Engineer: An arginine sits on a strand of this target, between an acidic helix and a hydrophobic patch. The protein is NADH:ubiquinone oxidoreductase from Chloroflexota, possibly just one domain.

The target sequence is: MSRRQAPKVFRVNAGSCGACDVEIEAAVAAGGLAWAASPADADALLLTGPITPGVRPAVDALLAEVGEQVPLIAIGRCAIDGHPYGQGGLAERPEIDALLKLDGSPPSPSEIAKAVRAALAERRRETR

The starting 64-residue minibinder is: DYLKSIKLHYKEMKKNKRYRPYAKEFLKLGKKAIKENPGEKLYDIYFGIMNVIIDKVVKKLKSQ

Computed backbone of the complex, before any changes:
Amino acid sequence: MSRRQAPKVFRVNAGSCGACDVEIEAAVAAGGLAWAASPADADALLLTGPITPGVRPAVDALLAEVGEQVPLIAIGRCAIDGHPYGQGGLAERPEIDALLKLDGSPPSPSEIAKAVRAALAERRRETR
Amino acid sequence: DYLKSIKLHYKEMKKNKRYRPYAKEFLKLGKKAIKENPGEKLYDIYFGIMNVIIDKVVKKLKSQ
Repeated sequence: MSRRQAPKVFRVNAGSCGACDVEIEAAVAAGGLAWAASPADADALLLTGPITPGVRPAVDALLAEVGEQVPLIAIGRCAIDGHPYGQGGLAERPEIDALLKLDGSPPSPSEIAKAVRAALAERRRETR
Repeated sequence: DYLKSIKLHYKEMKKNKRYRPYAKEFLKLGKKAIKENPGEKLYDIYFGIMNVIIDKVVKKLKSQ
């Protein structure tokens, strides 16, 4: 078993209110996650927010560029189904495959770090 | 059209009380980046600027 360093993550804020972003920042500050320098350098993209119309072209372009190599992880209810905004999120985007959809409003920093690590470990076992 | 996407998100930011103080900054930096970096991808411009703004929002929320 190799030693593991903190996963490198790239923050994709797609209209979030900021609450999930606070928890992600805390996970990085605690050493559970690390910031990637670019989307291509990331172990995972962390999506927050319901993917508002203004940000949608940027999200689509990002996923078209790196989405096959860098998995997407949705953090929080907004990204999953647009709660509390009534619409949006990955629920309205079935063509977008997320490696993980982590529920919470928001999930805690330790929940985020553990879930990201577990999802990436599972992905590595499934890819050969 | 990169500028249309930037202008629309500016309007979205104005409707969100946590991002409203930074909406004009986003618009200004977005226009500047489009002009100065014509080969840069929209997602690099957008998320590069938004990640700076979100750091400011997070810092403010922590300092209640």

How do they meet?

Analyst: The structures and outcomes here are all computed, not measured. That arginine, the target's R11, meets the binder's third helix, which also covers the patch around target V55, A58 and L62. The binder's first helix lies against target T52 to G54, and a binder loop reaches target N13 to C17.

Engineer: The best design so far is the parent of each variant. Is predicted binding worse or better with S5->V, N51->D and D55->E?

Analyst: Worse. V5 touches the target's P57 but gives up serine's hydrogen bond to its G54 backbone. D51 trades hydrogen bonding and packing with target R11 for a salt bridge, while E55 loses its own bridge to that arginine. Any of these could be responsible.

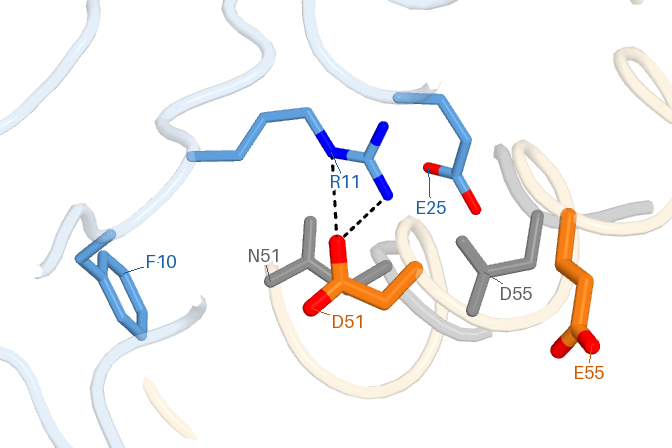
N51->D and D55->E near target F10, R11 and E25, with old side chains gray, new ones orange and target residues blue. The close-ups each come from a single predicted structure, whose polar contacts are dashed; the text counts only contacts that most of the models share.

Engineer: Do L8->I, L42->I and K62->H represent a predicted improvement?

Analyst: No, binding is about the same, so the parent stays. I8 still rests on target P53 and G54. I42 leaves target P57 and A58, apparently at little net cost, and binder position 62 is marginal either way.

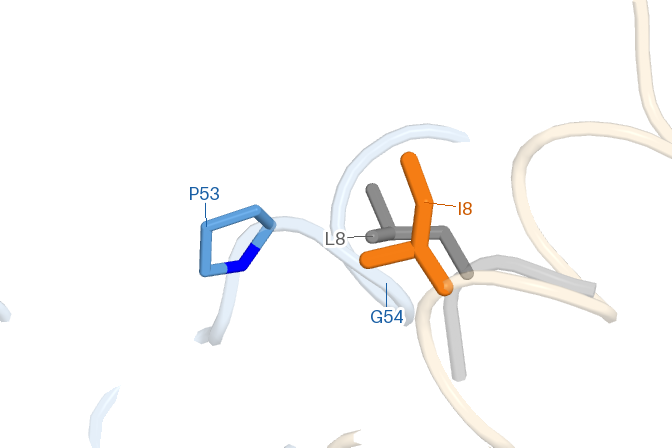
L8->I beside target P53 and G54.

Engineer: Do R18->D, K41->H and F47->L do anything to modelled binding?

Analyst: Yes, they weaken it greatly, leaving no reliable docking. In the parent, R18 hydrogen-bonds to the target's C17 backbone, K41 pairs with target E65, and F47 fills the hydrophobic patch. All change together, so the blame cannot be assigned.

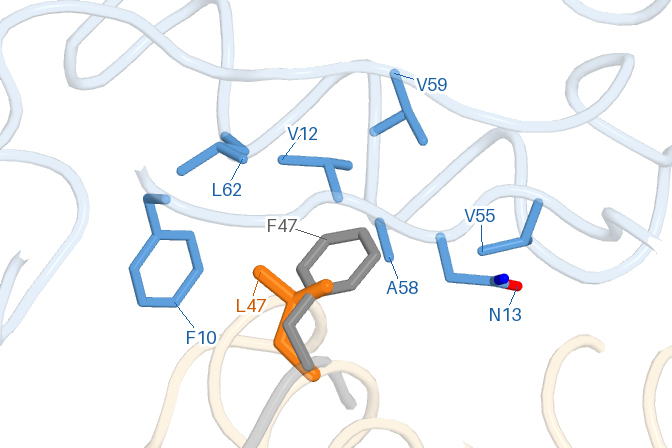
F47->L among target F10, V12, V55 and L62.

Engineer: With I54->F, is the binder predicted to become less sticky?

Analyst: Yes, less sticky. The ring keeps target R11 and D21 but exchanges N13 for G18, and binder N51 loses its backbone hydrogen bond and packing with R11. The extra bulk probably disturbs the fit along the strand.

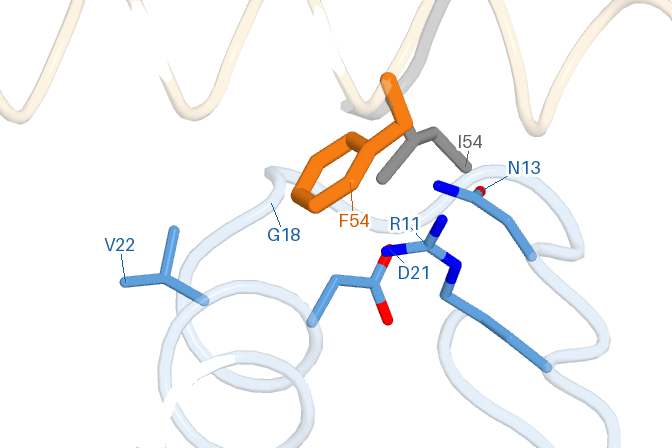
I54->F near target R11, N13, G18 and D21.

Engineer: Are Y43->F, Y46->F and I54->E deleterious in the model?

Analyst: No, they are advantageous, and this becomes the parent. Without their hydroxyls, both rings keep their contacts, F43 adding target P39 and F46 adding target G54. E54 gains a hydrogen bond to target N13, though it sits near the like-charged D21. This variant alone cannot divide the credit.

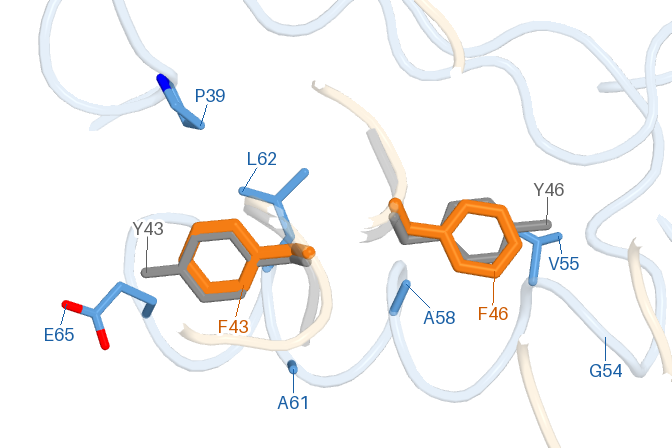
Y43->F and Y46->F against target P39, G54, A58 and L62.

Engineer: Classify the K41->F, L42->V, F46->M variant by predicted affinity.

Analyst: Strongly affinity-reducing, with no dependable complex. Phenylalanine cannot replace lysine's salt bridge to target E65, valine has less reach toward target P57, and methionine puts a flexible chain where a ring covered target V55. Each may contribute.

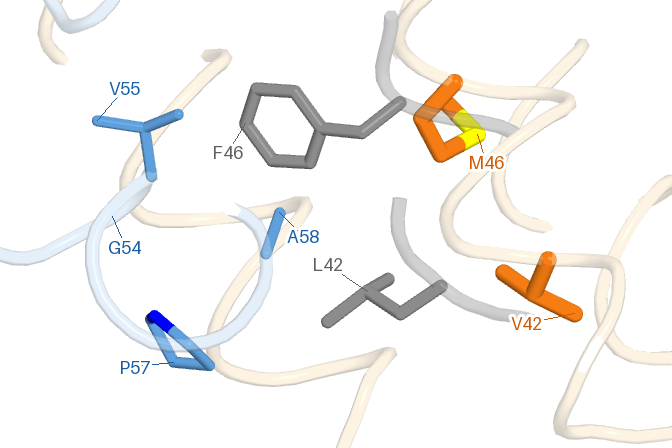
F46->M and L42->V laid onto the parent's pose, near target G54, V55, P57 and A58.

Engineer: Is predicted binding worse or better with F46->Y alone?

Analyst: Worse. Tyrosine hydrogen-bonds to the target's G54 backbone instead of packing against that residue, and binder R18 gains a backbone bond to target G18. Neither compensates. Perhaps shedding water from the hydroxyl costs more than the bond returns.

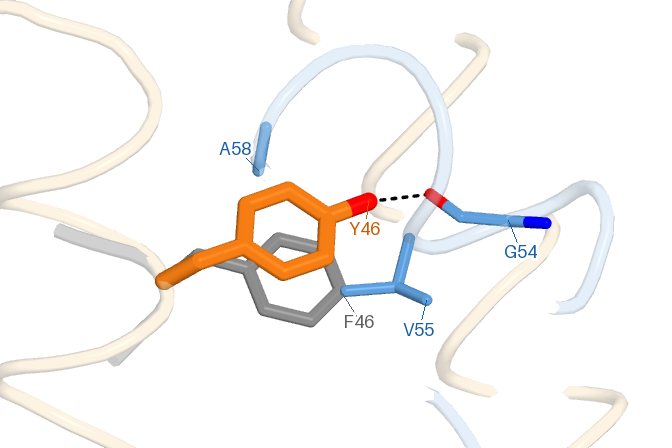
F46->Y beside target G54, V55 and A58.

Engineer: Do F46->E, M50->H and N51->E improve the prediction?

Analyst: No, it is a large regression, and the binder finds no convincing position. A charge replaces the ring on target V55 and A58, which is likely costly, and the asparagine bonded to target R11 goes too. M50 only grazed target N13.

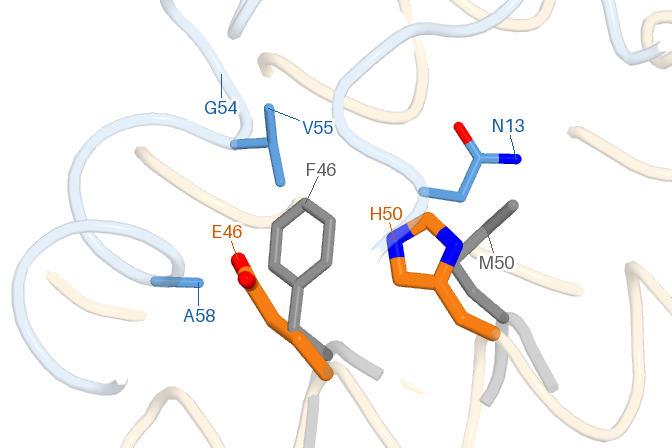
F46->E and M50->H laid onto the parent's pose, near target N13, G54, V55 and A58.

Engineer: Do E12->K, F43->Y and F47->Y affect computed binding at all?

Analyst: Yes, they weaken it severely, and the placement becomes uncertain. Lysine cannot accept hydrogen bonds as E12 could at target T52 and G54. The tyrosines add hydroxyls to nonpolar contacts, plausibly most awkward at position 47, which target side chains surround.

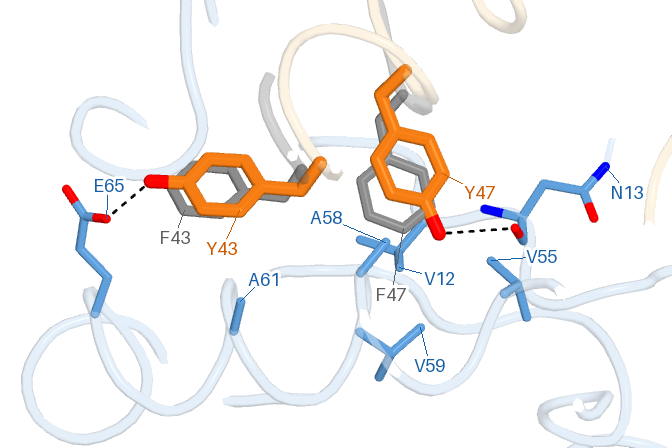
F47->Y and F43->Y near target V12, V55, A58 and E65.

Engineer: With H9->Q and F43->Y, is the modelled binder less sticky?

Analyst: Yes, less sticky. Q9 still touches target G54, and Y43 keeps the phenylalanine's partners. Elsewhere, binder V58 gains target V22 and binder R18 slips off target G18. These contacts do not readily explain the decline.

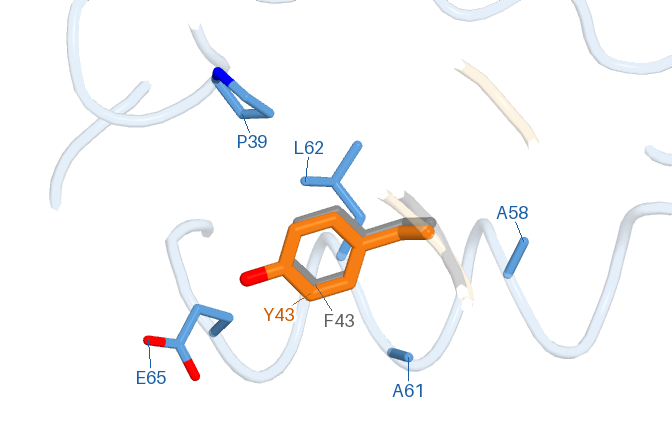
F43->Y among target P39, A58, A61, L62 and E65.

Engineer: Are F47->L and V58->Y predicted to be deleterious?

Analyst: Yes, severely, with no trustworthy binding arrangement. Leucine probably underfills the space between target F10, V12, V55 and L62, though tyrosine could also crowd the spot where valine meets target E25.

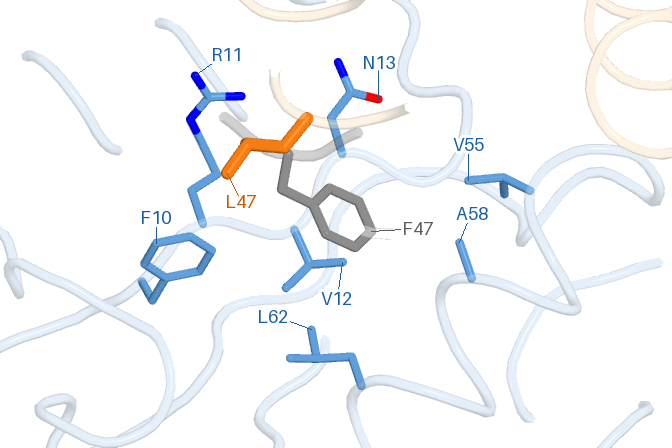
F47->L among target F10, V12, V55 and L62.

Engineer: How would you classify R18->K, F43->Y and F46->H for predicted affinity?

Analyst: Roughly neutral, so the parent is unchanged. K18 loses the bond to target C17, Y43 loses target P39, and H46 loses target G54 but still covers V55 and A58. Binder V58 gains target V22. It is unclear why the losses cost so little, but Y43 and H46 are tolerable in this combination.

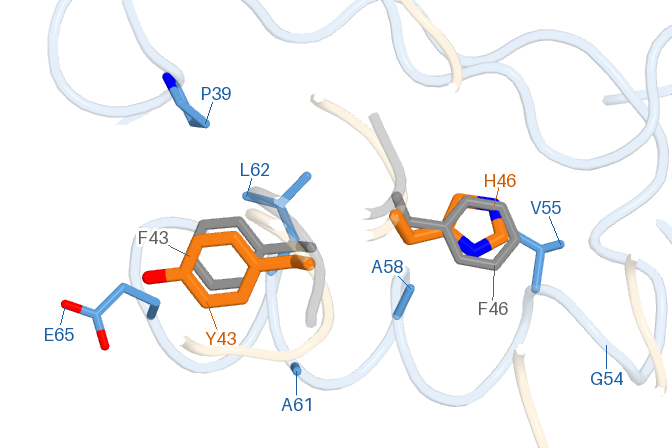
F43->Y and F46->H near target P39, G54, V55 and A58.

Engineer: Is modelled binding worse or better with L8->I and M50->E?

Analyst: Far worse, without a credible docked structure. I8 kept its hold on target P53 and G54 in an earlier variant, so suspicion falls on E50. Methionine only brushes target N13, but a charge there might be poorly solvated or upset the binder's fold.

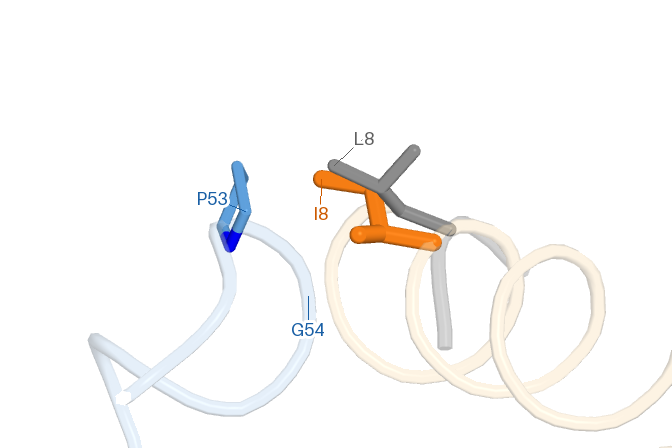
L8->I laid onto the parent's pose, beside target P53 and G54.

Engineer: Is Y19->G a predicted improvement?

Analyst: No, a large regression, with no reliable placement. Glycine removes the hydrogen bond to target N13 and the packing on target G18. It probably also loosens the binder's loop.

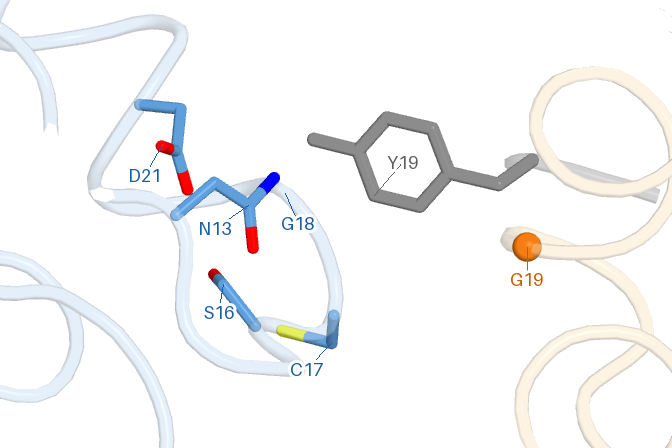
Y19->G laid onto the parent's pose, near target N13, S16, C17 and G18.

Engineer: Do R18->K and E54->D do anything to predicted binding?

Analyst: Yes, they strengthen it, and both carry forward. The shorter D54 keeps the bond to target N13, packs against it and forms a salt bridge with target R11. Binder N51 gains a bond to R11's backbone, and binder V58 gains target D21 and V22. K18 hardly reaches target C17, so aspartate is the likelier cause, though it is not isolated.

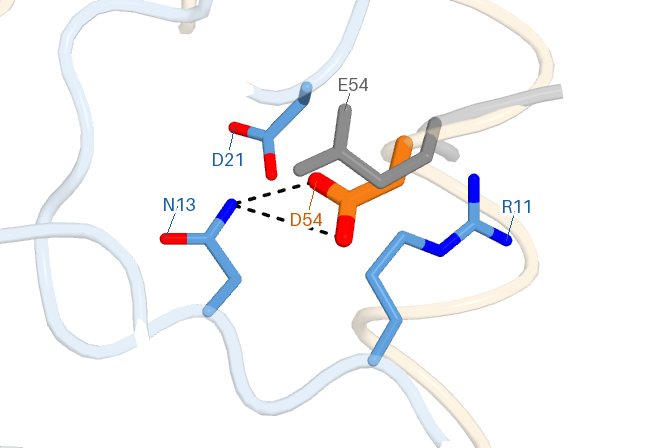
E54->D among target R11, N13 and D21.

Engineer: With Y19->L and V58->N, is the binder expected to be less sticky?

Analyst: Yes, much less. Leucine cannot hydrogen-bond to target N13. N58 bonds to target E25 but leaves D21, while binder N16 and N51 lose backbone bonds with target S16 and R11. Given the glycine result, losing tyrosine is a plausible cause.

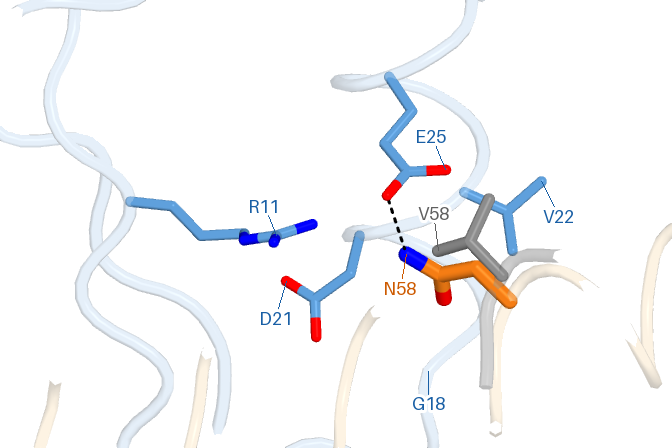
V58->N near target D21, V22 and E25.

Engineer: Is F47->M deleterious in the prediction?

Analyst: Yes, severely, and the complex is no longer well defined. Phenylalanine contacts target F10, V12, V55, A58, V59 and L62. Methionine is hydrophobic too, so the ring's size and flat shape seem to matter.

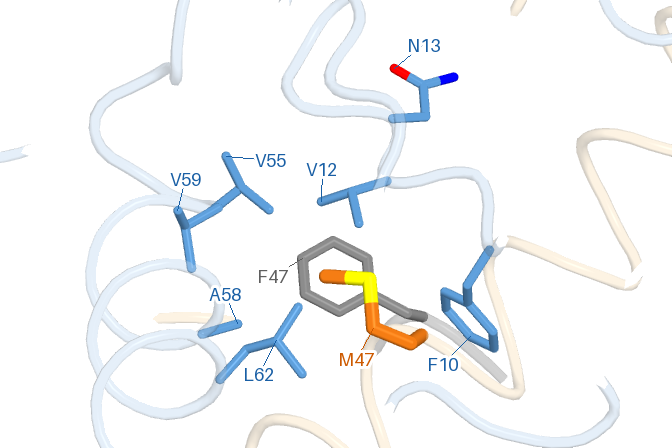
F47->M among target F10, V12, V55, V59 and L62.

Engineer: Classify E12->F, L42->E and F43->Y by computed affinity.

Analyst: Strongly affinity-reducing. F12 packs on target G15, T52 and Y85 but forfeits the hydrogen bonds to T52 and G54. E42 leaves target P57 and A58, and Y43 loses target P39. Binder S5 and F46 also lose hold of target G54, suggesting that several contacts there depend on one another.

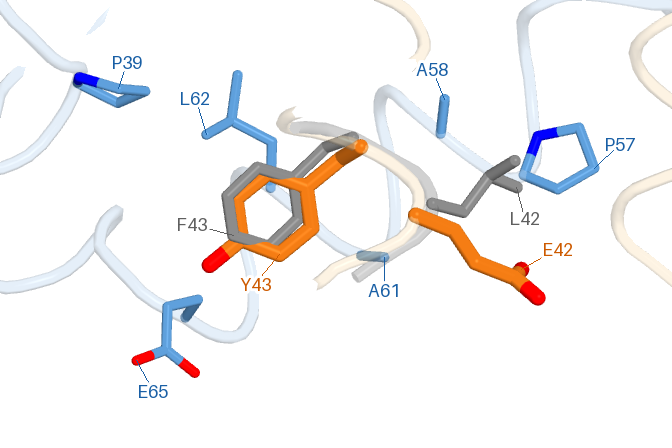
F43->Y and L42->E near target P39, P57, A58 and E65.

Engineer: Is predicted binding worse or better with K18->N?

Analyst: Better, and it is kept. Where lysine scarcely touched target C17, asparagine hydrogen-bonds to its backbone, as the original arginine did. That bond from a compact side chain probably explains the gain, which comes even though binder D54 loses its salt bridge and packing with target R11.

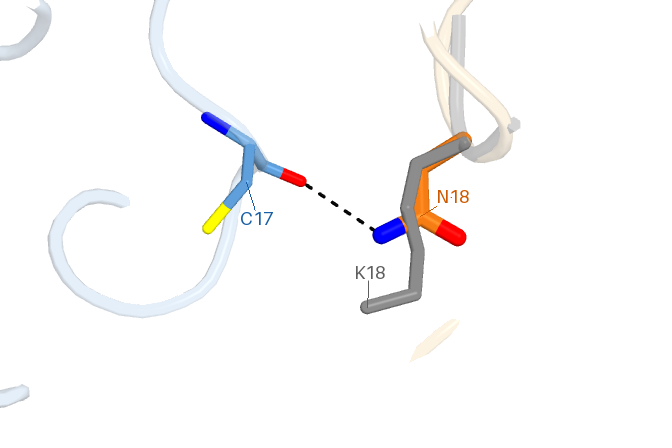
K18->N beside target C17.

Engineer: Which design is best overall, and what does this target want?

Analyst: That last variant, which carries R18->N, Y43->F, Y46->F and I54->D. It is predicted to bind far better than the start, with a confidently modelled interface.

Its sequence is: DYLKSIKLHYKEMKKNKNYRPYAKEFLKLGKKAIKENPGEKLFDIFFGIMNVIDDKVVKKLKSQ

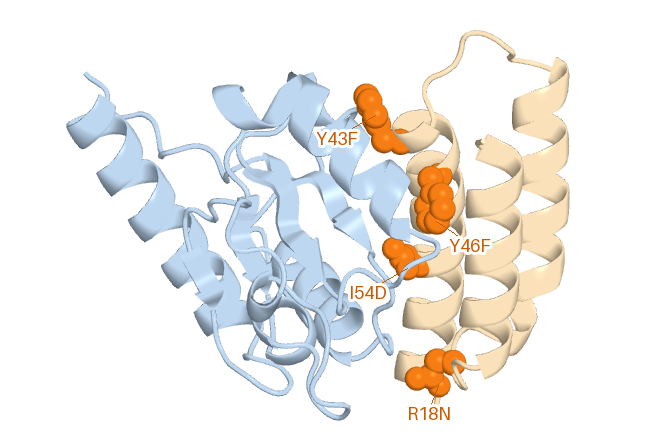
The whole final complex, with the target pale blue, the binder pale orange and side chains that differ from the start as orange spheres.

Analyst: The predictions favor an aromatic core on the target's hydrophobic patch. Binder F47 is central, since every variant replacing it fares far worse. Phenylalanine beats tyrosine at binder position 46 and is a reasonable choice at 43, where the evidence is less direct.

Around that core, they favor well-placed polar groups: binder Y19 and D54 at target N13, N18 at the target's C17 backbone, N51 and D55 at target R11, and S5 and E12 along target T52 to G54. The support is clearest for Y19 and N18, which have single mutations behind them.

They disfavor a bulky ring at binder position 54, losing the ring at 47 or 19, and, less certainly, acidic residues at 42, 46 or 50. An added hydrogen bond or salt bridge does not guarantee better predicted binding, especially when it displaces existing packing.